A phenylalanine near the end of a helix is the landmark of this site on the Apea-like HEPN domain-containing protein from Sphingobacteriaceae. The starting design, a 64-residue minibinder, met it with two helices. All structures and outcomes here were computed, so read every effect on binding as a prediction.

Target sequence: MINWINQKLNVNLDPNGLESIKDFSLIWNIFERQVGGMRFTINTAEVSLSQNQFQQAEFQTCYDYFRNRYTGDAVALNRFEHLNFRPNDRQAYVRQVLEDPASSTANIVLALTIIVYRLRNNLFHGEKDMRFIDGQVDNFEQANAFLKTLLNYYP

Starting binder: MSEEERRERERRERKLMHVILISFMLEMIAIIIGSGNTSSGAIDYIESLLRNIAELIELYLNDD

Modelled complex:
Amino acid sequence: MINWINQKLNVNLDPNGLESIKDFSLIWNIFERQVGGMRFTINTAEVSLSQNQFQQAEFQTCYDYFRNRYTGDAVALNRFEHLNFRPNDRQAYVRQVLEDPASSTANIVLALTIIVYRLRNNLFHGEKDMRFIDGQVDNFEQANAFLKTLLNYYP
Amino acid sequence: MSEEERRERERRERKLMHVILISFMLEMIAIIIGSGNTSSGAIDYIESLLRNIAELIELYLNDD
Repeated sequence: MINWINQKLNVNLDPNGLESIKDFSLIWNIFERQVGGMRFTINTAEVSLSQNQFQQAEFQTCYDYFRNRYTGDAVALNRFEHLNFRPNDRQAYVRQVLEDPASSTANIVLALTIIVYRLRNNLFHGEKDMRFIDGQVDNFEQANAFLKTLLNYYP
Repeated sequence: MSEEERRERERRERKLMHVILISFMLEMIAIIIGSGNTSSGAIDYIESLLRNIAELIELYLNDD
């Protein structure tokens, strides 16, 4: 049981989110292979994604979730900063797309892809301040739904 | 709890998460191999899982 492991090892893993995180690690791997070949880059993903005509309604729930999480007030801005964008991760682009509800479907899908990529990197690298990764279950559930929807556009 | 104790607990949590993810990806590889699926798609997926496992091992070993 994860609770016994938490006590024995003096850690605080969240048993409610573990299944979604395990699913995410596999779904991300499928996505990375499909759009990035050997290794994911935002530029390679952008090229691959541009070859599809996405239906915005399919991504609206995920878009609304991350807009609510990362925009609107100081708490949301702090959550956005803790995605820990690197210099080439297009942080300003992602913020603009989240703040502008009139963003094109192509921009919405790319911005959501970048957010999910940041969630993957934070999961792998283990951000040092875990308190700012609140709502991890919901984040990975939305990321999984997004990636599965996206992957249905690929044979 | 002191700041140092919190940081050490968080480090243990990251290392445990790495082990859990590595173990889960290895299990998936074993399942694919055991199924007898030798398609190029299955082989590509195994290669991708192995690359992610290698990244997680590197992060695990360097997380101090």

That landmark is the target's Phe124. Each candidate below changed binder residues in the running best.

## Candidate 1

In p.Glu13Leu/p.Phe24Tyr, both on the first helix, Glu13 had hydrogen-bonded to the target's Asn12 backbone and Phe24 had rested on its Lys22 and Leu26. The sequence was predicted to bind with about unchanged tightness, so the starting design stayed. The leucine traded its hydrogen bond for contact with target Leu13 and Met130, perhaps an even exchange, while Tyr24 kept the same neighbours.

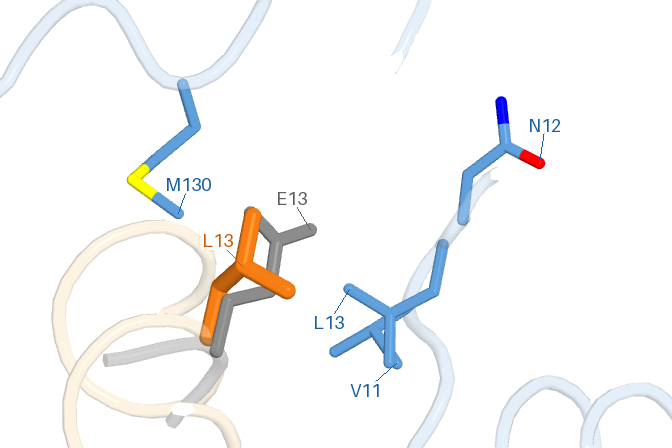
The p.Glu13Leu change near Val11, Asn12, Leu13 and Met130, with the old side chain gray, the new one orange and target residues blue. Dashes in these pictures mark polar contacts in a single prediction; the text goes by what most predictions agree on, which may be fewer bonds.

## Candidate 2

On the second helix, p.Glu55Arg/p.Leu56Ile/p.Leu59Phe replaced three residues touching target Phe124, with Glu55 also forming a salt bridge to its Arg120. In this variant, the modelled bond was weaker than in the running best. No reliable pose emerged. Facing arginine with arginine may have hurt, though the leucine replacements could have too.

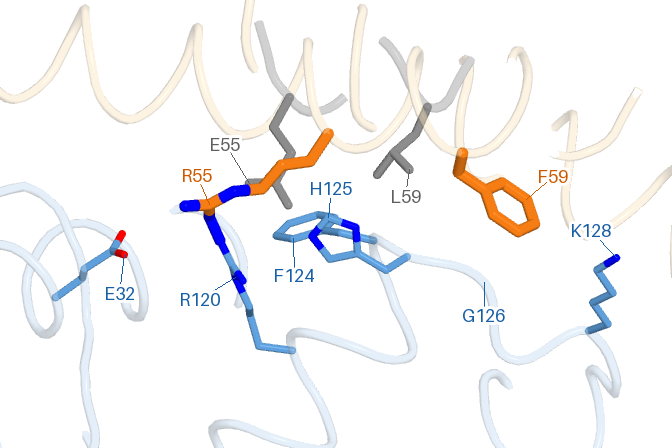
The p.Glu55Arg/p.Leu59Phe changes beside target Arg120, Phe124 and His125.

## Candidate 3

Next came p.Arg14Asn, where the arginine had leaned on the target's loop residue Gly126. Binding held steady, per the model. The shorter asparagine only grazed Gly126, suggesting that this contact contributed little.

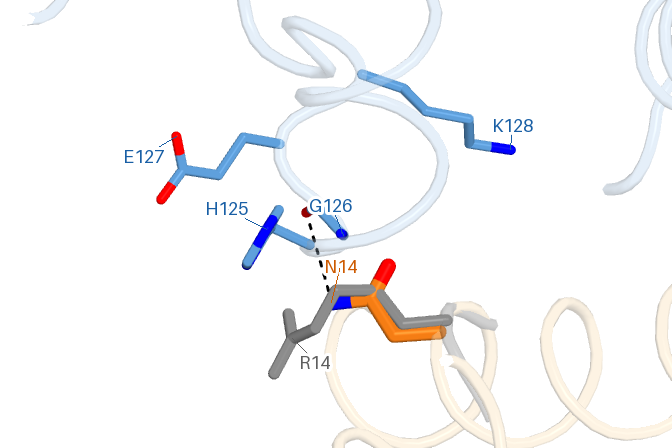
The p.Arg14Asn change near target His125, Gly126 and Glu127.

## Candidate 4

Before p.Arg9Ser/p.Ser48Asn, Arg9 lay against target Val11 and Asn12, and Ser48 hardly reached target Asn29 and Arg33. The variant won on predicted affinity and became the running best. Ser9 hydrogen-bonded to the target's Asn10 backbone, and Asn48 to its Asn29 and Glu32. An amide reaches further than serine and both donates and accepts hydrogen bonds, which probably suited this polar patch.

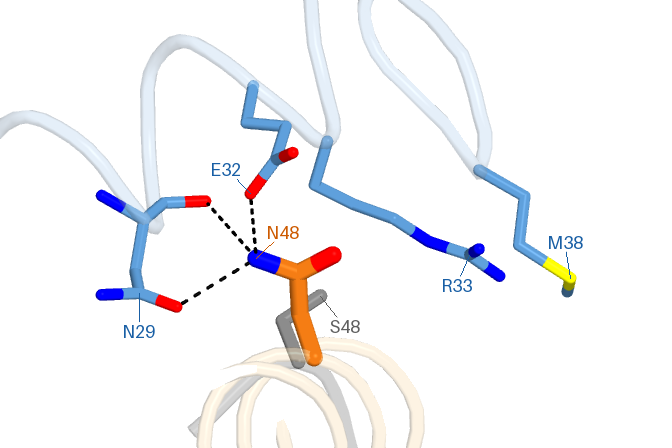
The p.Ser48Asn change among target Asn29, Glu32, Arg33 and Met38.

## Candidate 5

With p.Glu10Arg/p.Arg12His/p.Met17Phe, the residues replaced were Glu10, paired with target Arg131; Arg12, bonded to the target's Leu9 backbone; and Met17, nestled against its Ile21 and Leu123. The sequence was predicted to bind far more loosely, and its placement was uncertain. Charge reversal and a rigid ring replacing flexible methionine were both plausible causes.

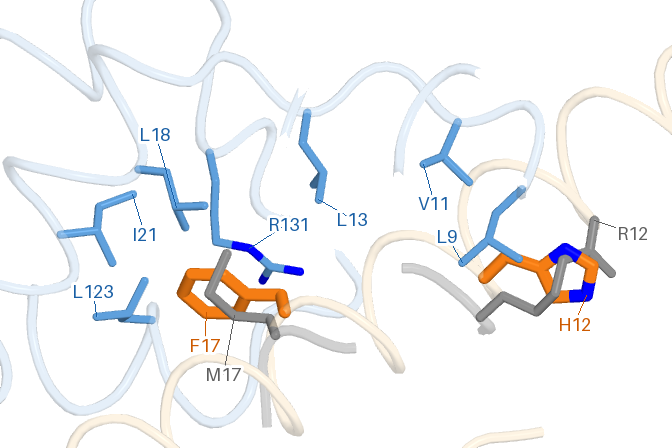
The p.Met17Phe/p.Arg12His changes near target Leu9, Ile21 and Leu123.

## Candidate 6

In p.Leu21Lys/p.Glu27Ala/p.Arg51Ala, Leu21 had covered target Leu123 and Phe124, Glu27 had paired with its Lys22, and Arg51 had held its Met38. The computed bond was much weaker than in the running best. Without a trustworthy pose, one suspect was the charge placed on a hydrophobic patch, though both alanines also removed contacting side chains.

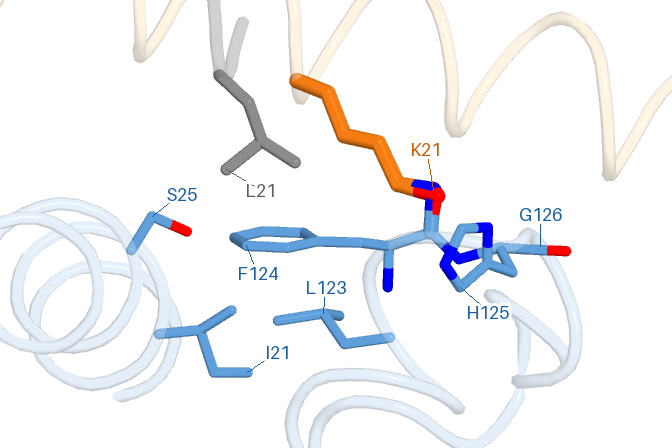
The p.Leu21Lys change beside target Ile21, Leu123 and Phe124.

## Candidate 7

The changes p.Glu10Asn/p.Leu21Glu/p.Tyr45Phe involved the salt bridge to target Arg131, the same leucine, and a tyrosine lying on target Asn29 and Ile30 while bonded to its Leu26 backbone. Binding dropped sharply, per the model, with no settled pose. Both charges at position 21 had now accompanied large losses, hinting that burying either was costly, though neither was tested alone.

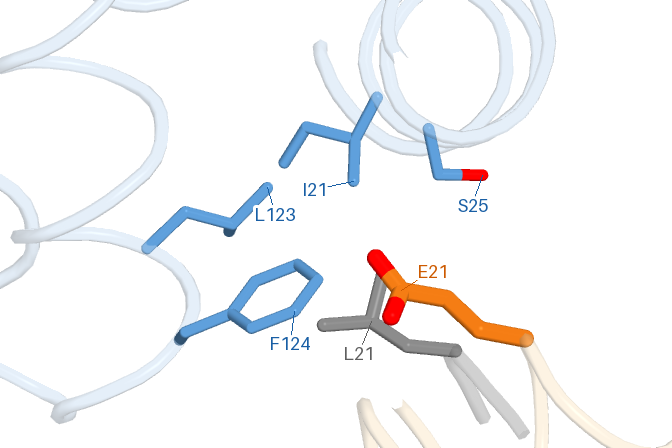
The p.Leu21Glu change, overlaid on the earlier design's pose, near target Leu123 and Phe124.

## Candidate 8

The single change p.His18Arg replaced a histidine hydrogen-bonded to the target's Phe124 backbone. It won on predicted affinity and was carried forward. Arg18 bonded to the backbones of both Phe124 and His125, and binder Glu13 gained a salt bridge to target Arg131. Arginine's reach and multiple donors likely suited the carbonyls exposed where a helix ends.

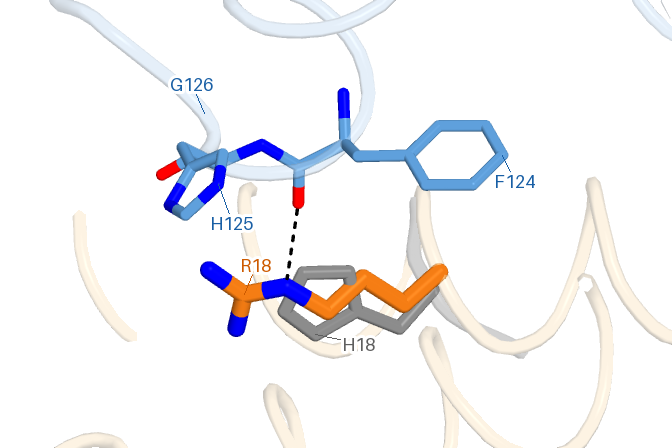
The p.His18Arg change beside target Phe124, His125 and Gly126.

## Candidate 9

Ahead of p.Phe24His/p.Met28Glu/p.Arg51Tyr, Phe24 touched target Lys22, Met28 touched its Leu26, and Arg51 rested on its Met38 with a backbone hydrogen bond. The sequence was predicted to bind more tightly and became the running best. His24 bonded to the Lys22 backbone and reached Leu26, while Glu28 and Tyr51 stayed against Leu26 and Met38. Two salt bridges vanished elsewhere, so the contacts did not clearly explain the gain.

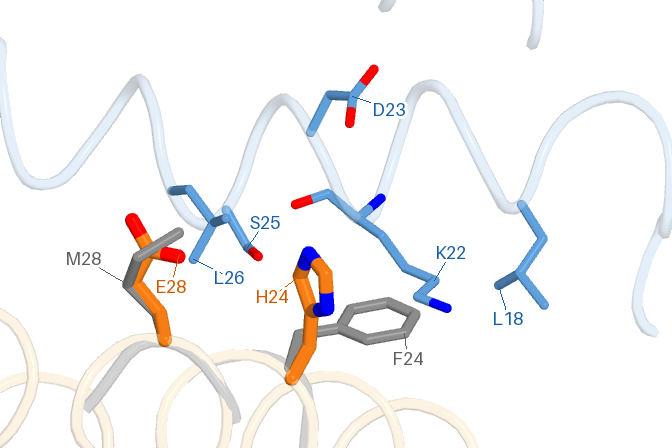
The p.Phe24His/p.Met28Glu changes near target Lys22 and Leu26.

## Candidate 10

In p.Ser9Arg/p.Leu16Ala/p.His24Phe, Ser9 and His24 had bonded to the target backbone at Asn10 and Lys22, and Leu16 had touched target Leu13. The modelled bond was about as strong as in the running best, which stayed. Both hydrogen bonds went and Ala16 made only glancing contact, but Phe24 reached target Leu18. These positions seemed forgiving.

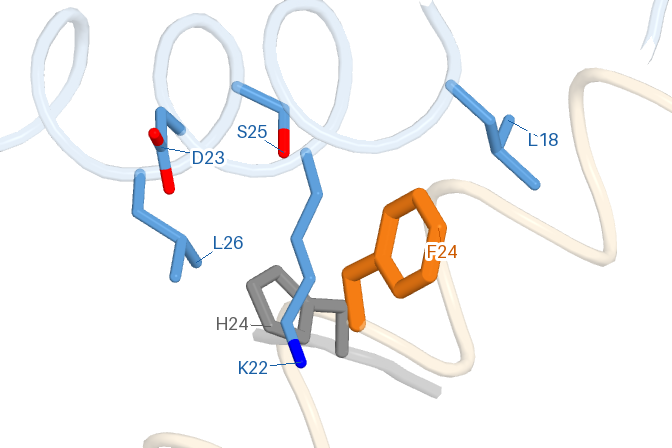
The p.His24Phe change near target Leu18, Lys22 and Leu26.

## Candidate 11

The set p.Tyr45Phe/p.Glu47Met/p.Glu55Met replaced the tyrosine on target Asn29 and Ile30, plus glutamates paired with its Arg33 and Arg120. Predicted binding fell steeply, and no dependable pose was found. Methionine cannot form either salt bridge, a likely cost, though the missing tyrosine hydroxyl might also have mattered.

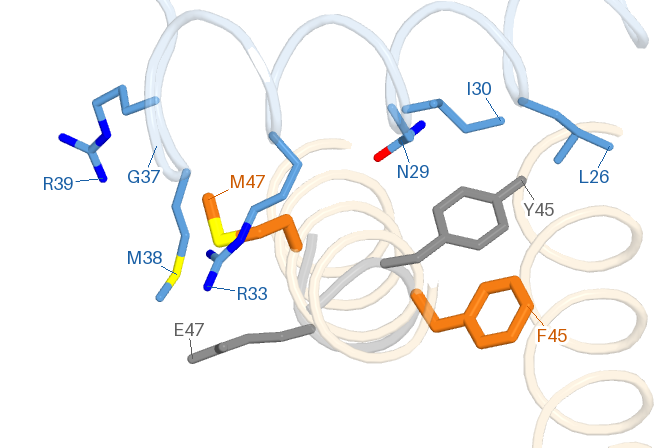
The p.Tyr45Phe/p.Glu47Met changes, overlaid on the earlier design's pose, near target Asn29, Ile30, Arg33 and Met38.

## Candidate 12

With p.Tyr45Arg/p.Leu49Val, two residues pressed against target Asn29 changed, the tyrosine having also covered Ile30. The variant lost heavily on predicted affinity. Arg45 scarcely met Ile30, Val49 still touched Asn29, and binder Glu47 and Asn48 lost their bonds to target Arg33 and Asn29. Poorer packing may have unsettled that polar network.

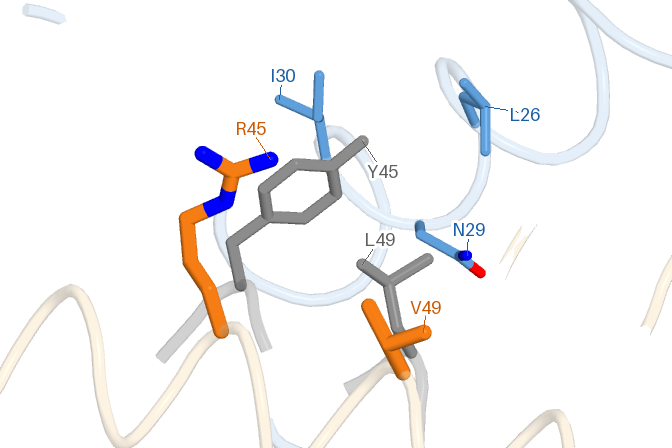
The p.Tyr45Arg/p.Leu49Val changes against target Leu26, Asn29 and Ile30.

## Candidate 13

The change p.Met25Phe replaced a methionine resting on the target's Ser25. The sequence was expected to bind much more loosely. The ring added contacts with target Leu26 and Phe124, but binder Glu47 and Leu49 lost bonds to target Arg33 and Asn29. Its bulk may have nudged the second helix out of position.

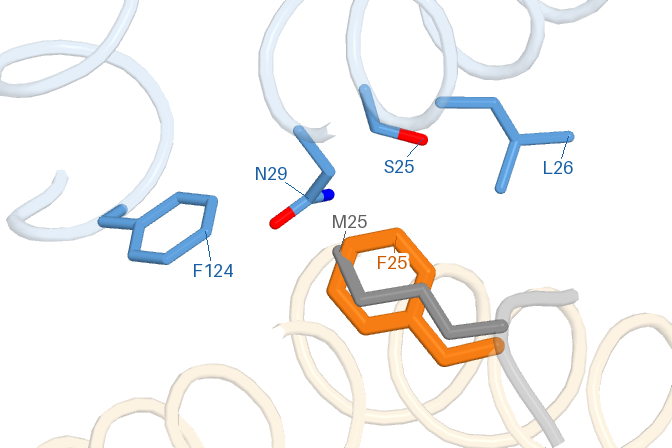
The p.Met25Phe change among target Ser25, Leu26, Asn29 and Phe124.

## Candidate 14

On its own, p.His24Phe replaced the histidine touching target Lys22 and Leu26. The computed bond was about as strong as in the running best. Phe24 lay on Leu18 and Lys22 without the hydrogen bond, suggesting that candidate 9 owed more to Glu28, Tyr51 or both.

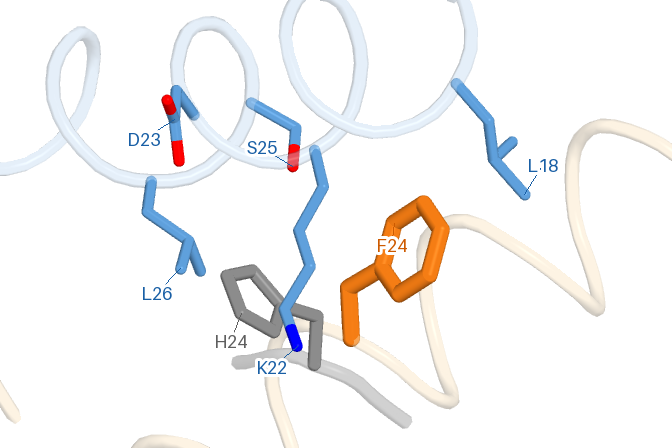
The p.His24Phe change beside target Leu18, Lys22 and Leu26.

## Candidate 15

Another reversal, p.Ser9Arg, replaced the serine bonded to target Asn10. Binding held steady, per the model. Arg9 touched target Val11, and binder Arg12 took over the Asn10 backbone bond. This pointed to Asn48 as the likelier source of candidate 4's gain, although the surrounding design had since changed.

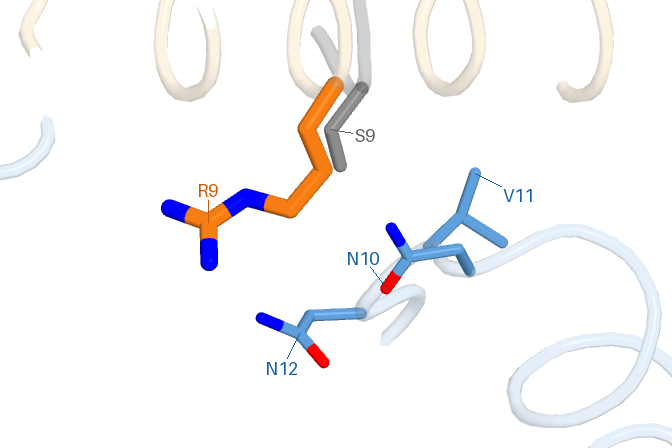
The p.Ser9Arg change near target Asn10, Val11 and Asn12.

## Candidate 16

Before p.Leu49Tyr/p.Asn52Tyr, Leu49 sat on target Asn29, and Asn52 hydrogen-bonded to its Asn29, Glu32 and Arg120. The variant lost by a wide margin on predicted affinity. Tyr49 contacted target Leu26 instead, while Tyr52 reached its Trp28 but kept only the Glu32 bond. Two large rings probably fitted poorly where a compact amide had linked three partners.

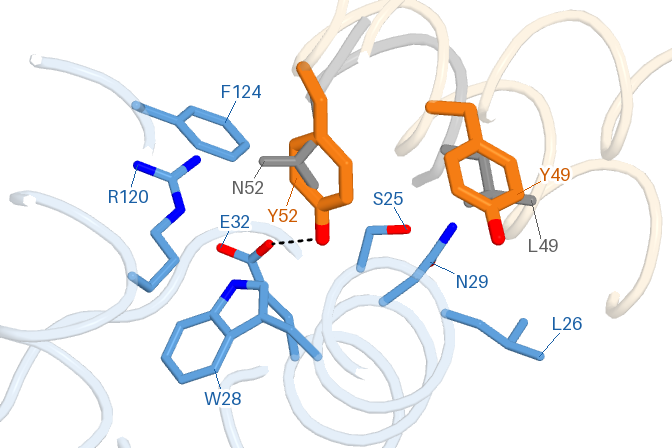
The p.Asn52Tyr/p.Leu49Tyr changes near target Leu26, Trp28, Asn29, Glu32 and Arg120.

## Candidate 17

In p.Leu21Tyr/p.His24Trp, the leucine had covered target Leu123 and Phe124, and the histidine its Lys22 and Leu26. The sequence was predicted to bind about as tightly as the running best. Tyr21 kept Leu123, and Trp24 spread over target Leu18, Ile21 and Lys22. This hydrophobic stretch apparently had room for uncharged rings.

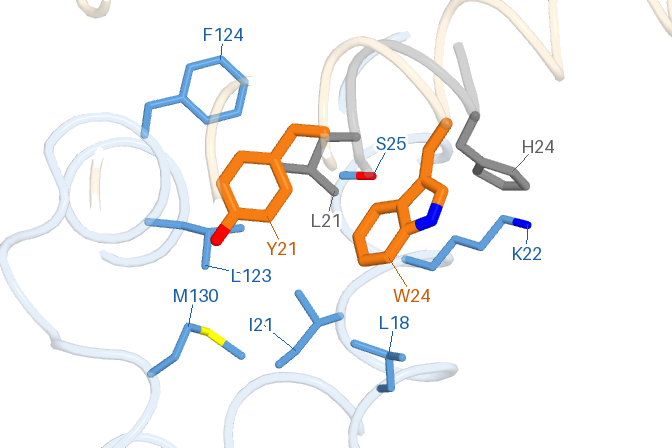
The p.His24Trp/p.Leu21Tyr changes near target Leu18, Ile21, Lys22 and Leu123.

## Candidate 18

The change p.Leu56Phe replaced a leucine set against target Phe124. The modelled bond was far weaker than in the running best, and no convincing pose remained. Since the change came alone, leucine's shape apparently mattered here, beyond being hydrophobic.

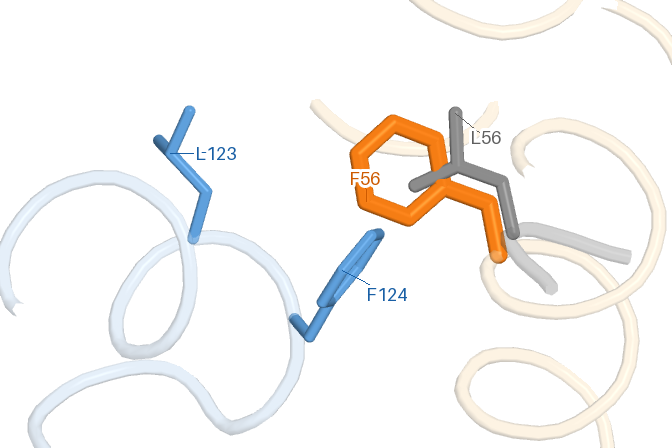
The p.Leu56Phe change beside target Leu123 and Phe124.

## What the target wants

The best design overall was candidate 9, carrying p.Arg9Ser/p.His18Arg/p.Phe24His/p.Met28Glu/p.Ser48Asn/p.Arg51Tyr. It was predicted to bind far better than the start, with a confidently modelled interface.

Final binder: MSEEERRESERRERKLMRVILISHMLEEIAIIIGSGNTSSGAIDYIENLLYNIAELIELYLNDD

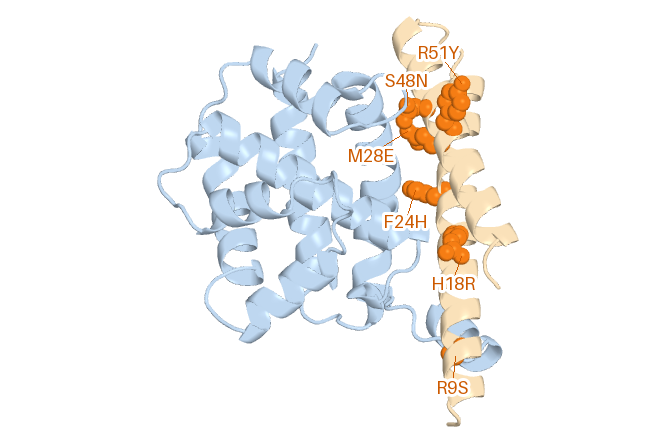
The whole final complex, with the target pale blue, the binder pale orange and side chains that differ from the start as orange spheres.

The predictions favor hydrophobic packing around the target's Leu123 and Phe124, from binder Met17, Leu21, Leu56 and Leu59, with Arg18 bonding to the nearby backbone. They favor compact amides at binder positions 48 and 52 for the target's Asn29, Glu32 and Arg120, flanked by Tyr45 and Leu49. Glutamates at 10, 47 and 55 complement the target's arginines, though their value was never isolated. Glu28 and Tyr51 are worth keeping together, while positions 9, 14 and 16 appear tolerant and 24 accepts various rings.

The clearest things to avoid are phenylalanine at binder position 25 or 56. On evidence from combined changes, the predictions also disfavor a charge at 21, arginine at 45, tyrosines at 49 and 52, and giving up the acids that face the target's arginines.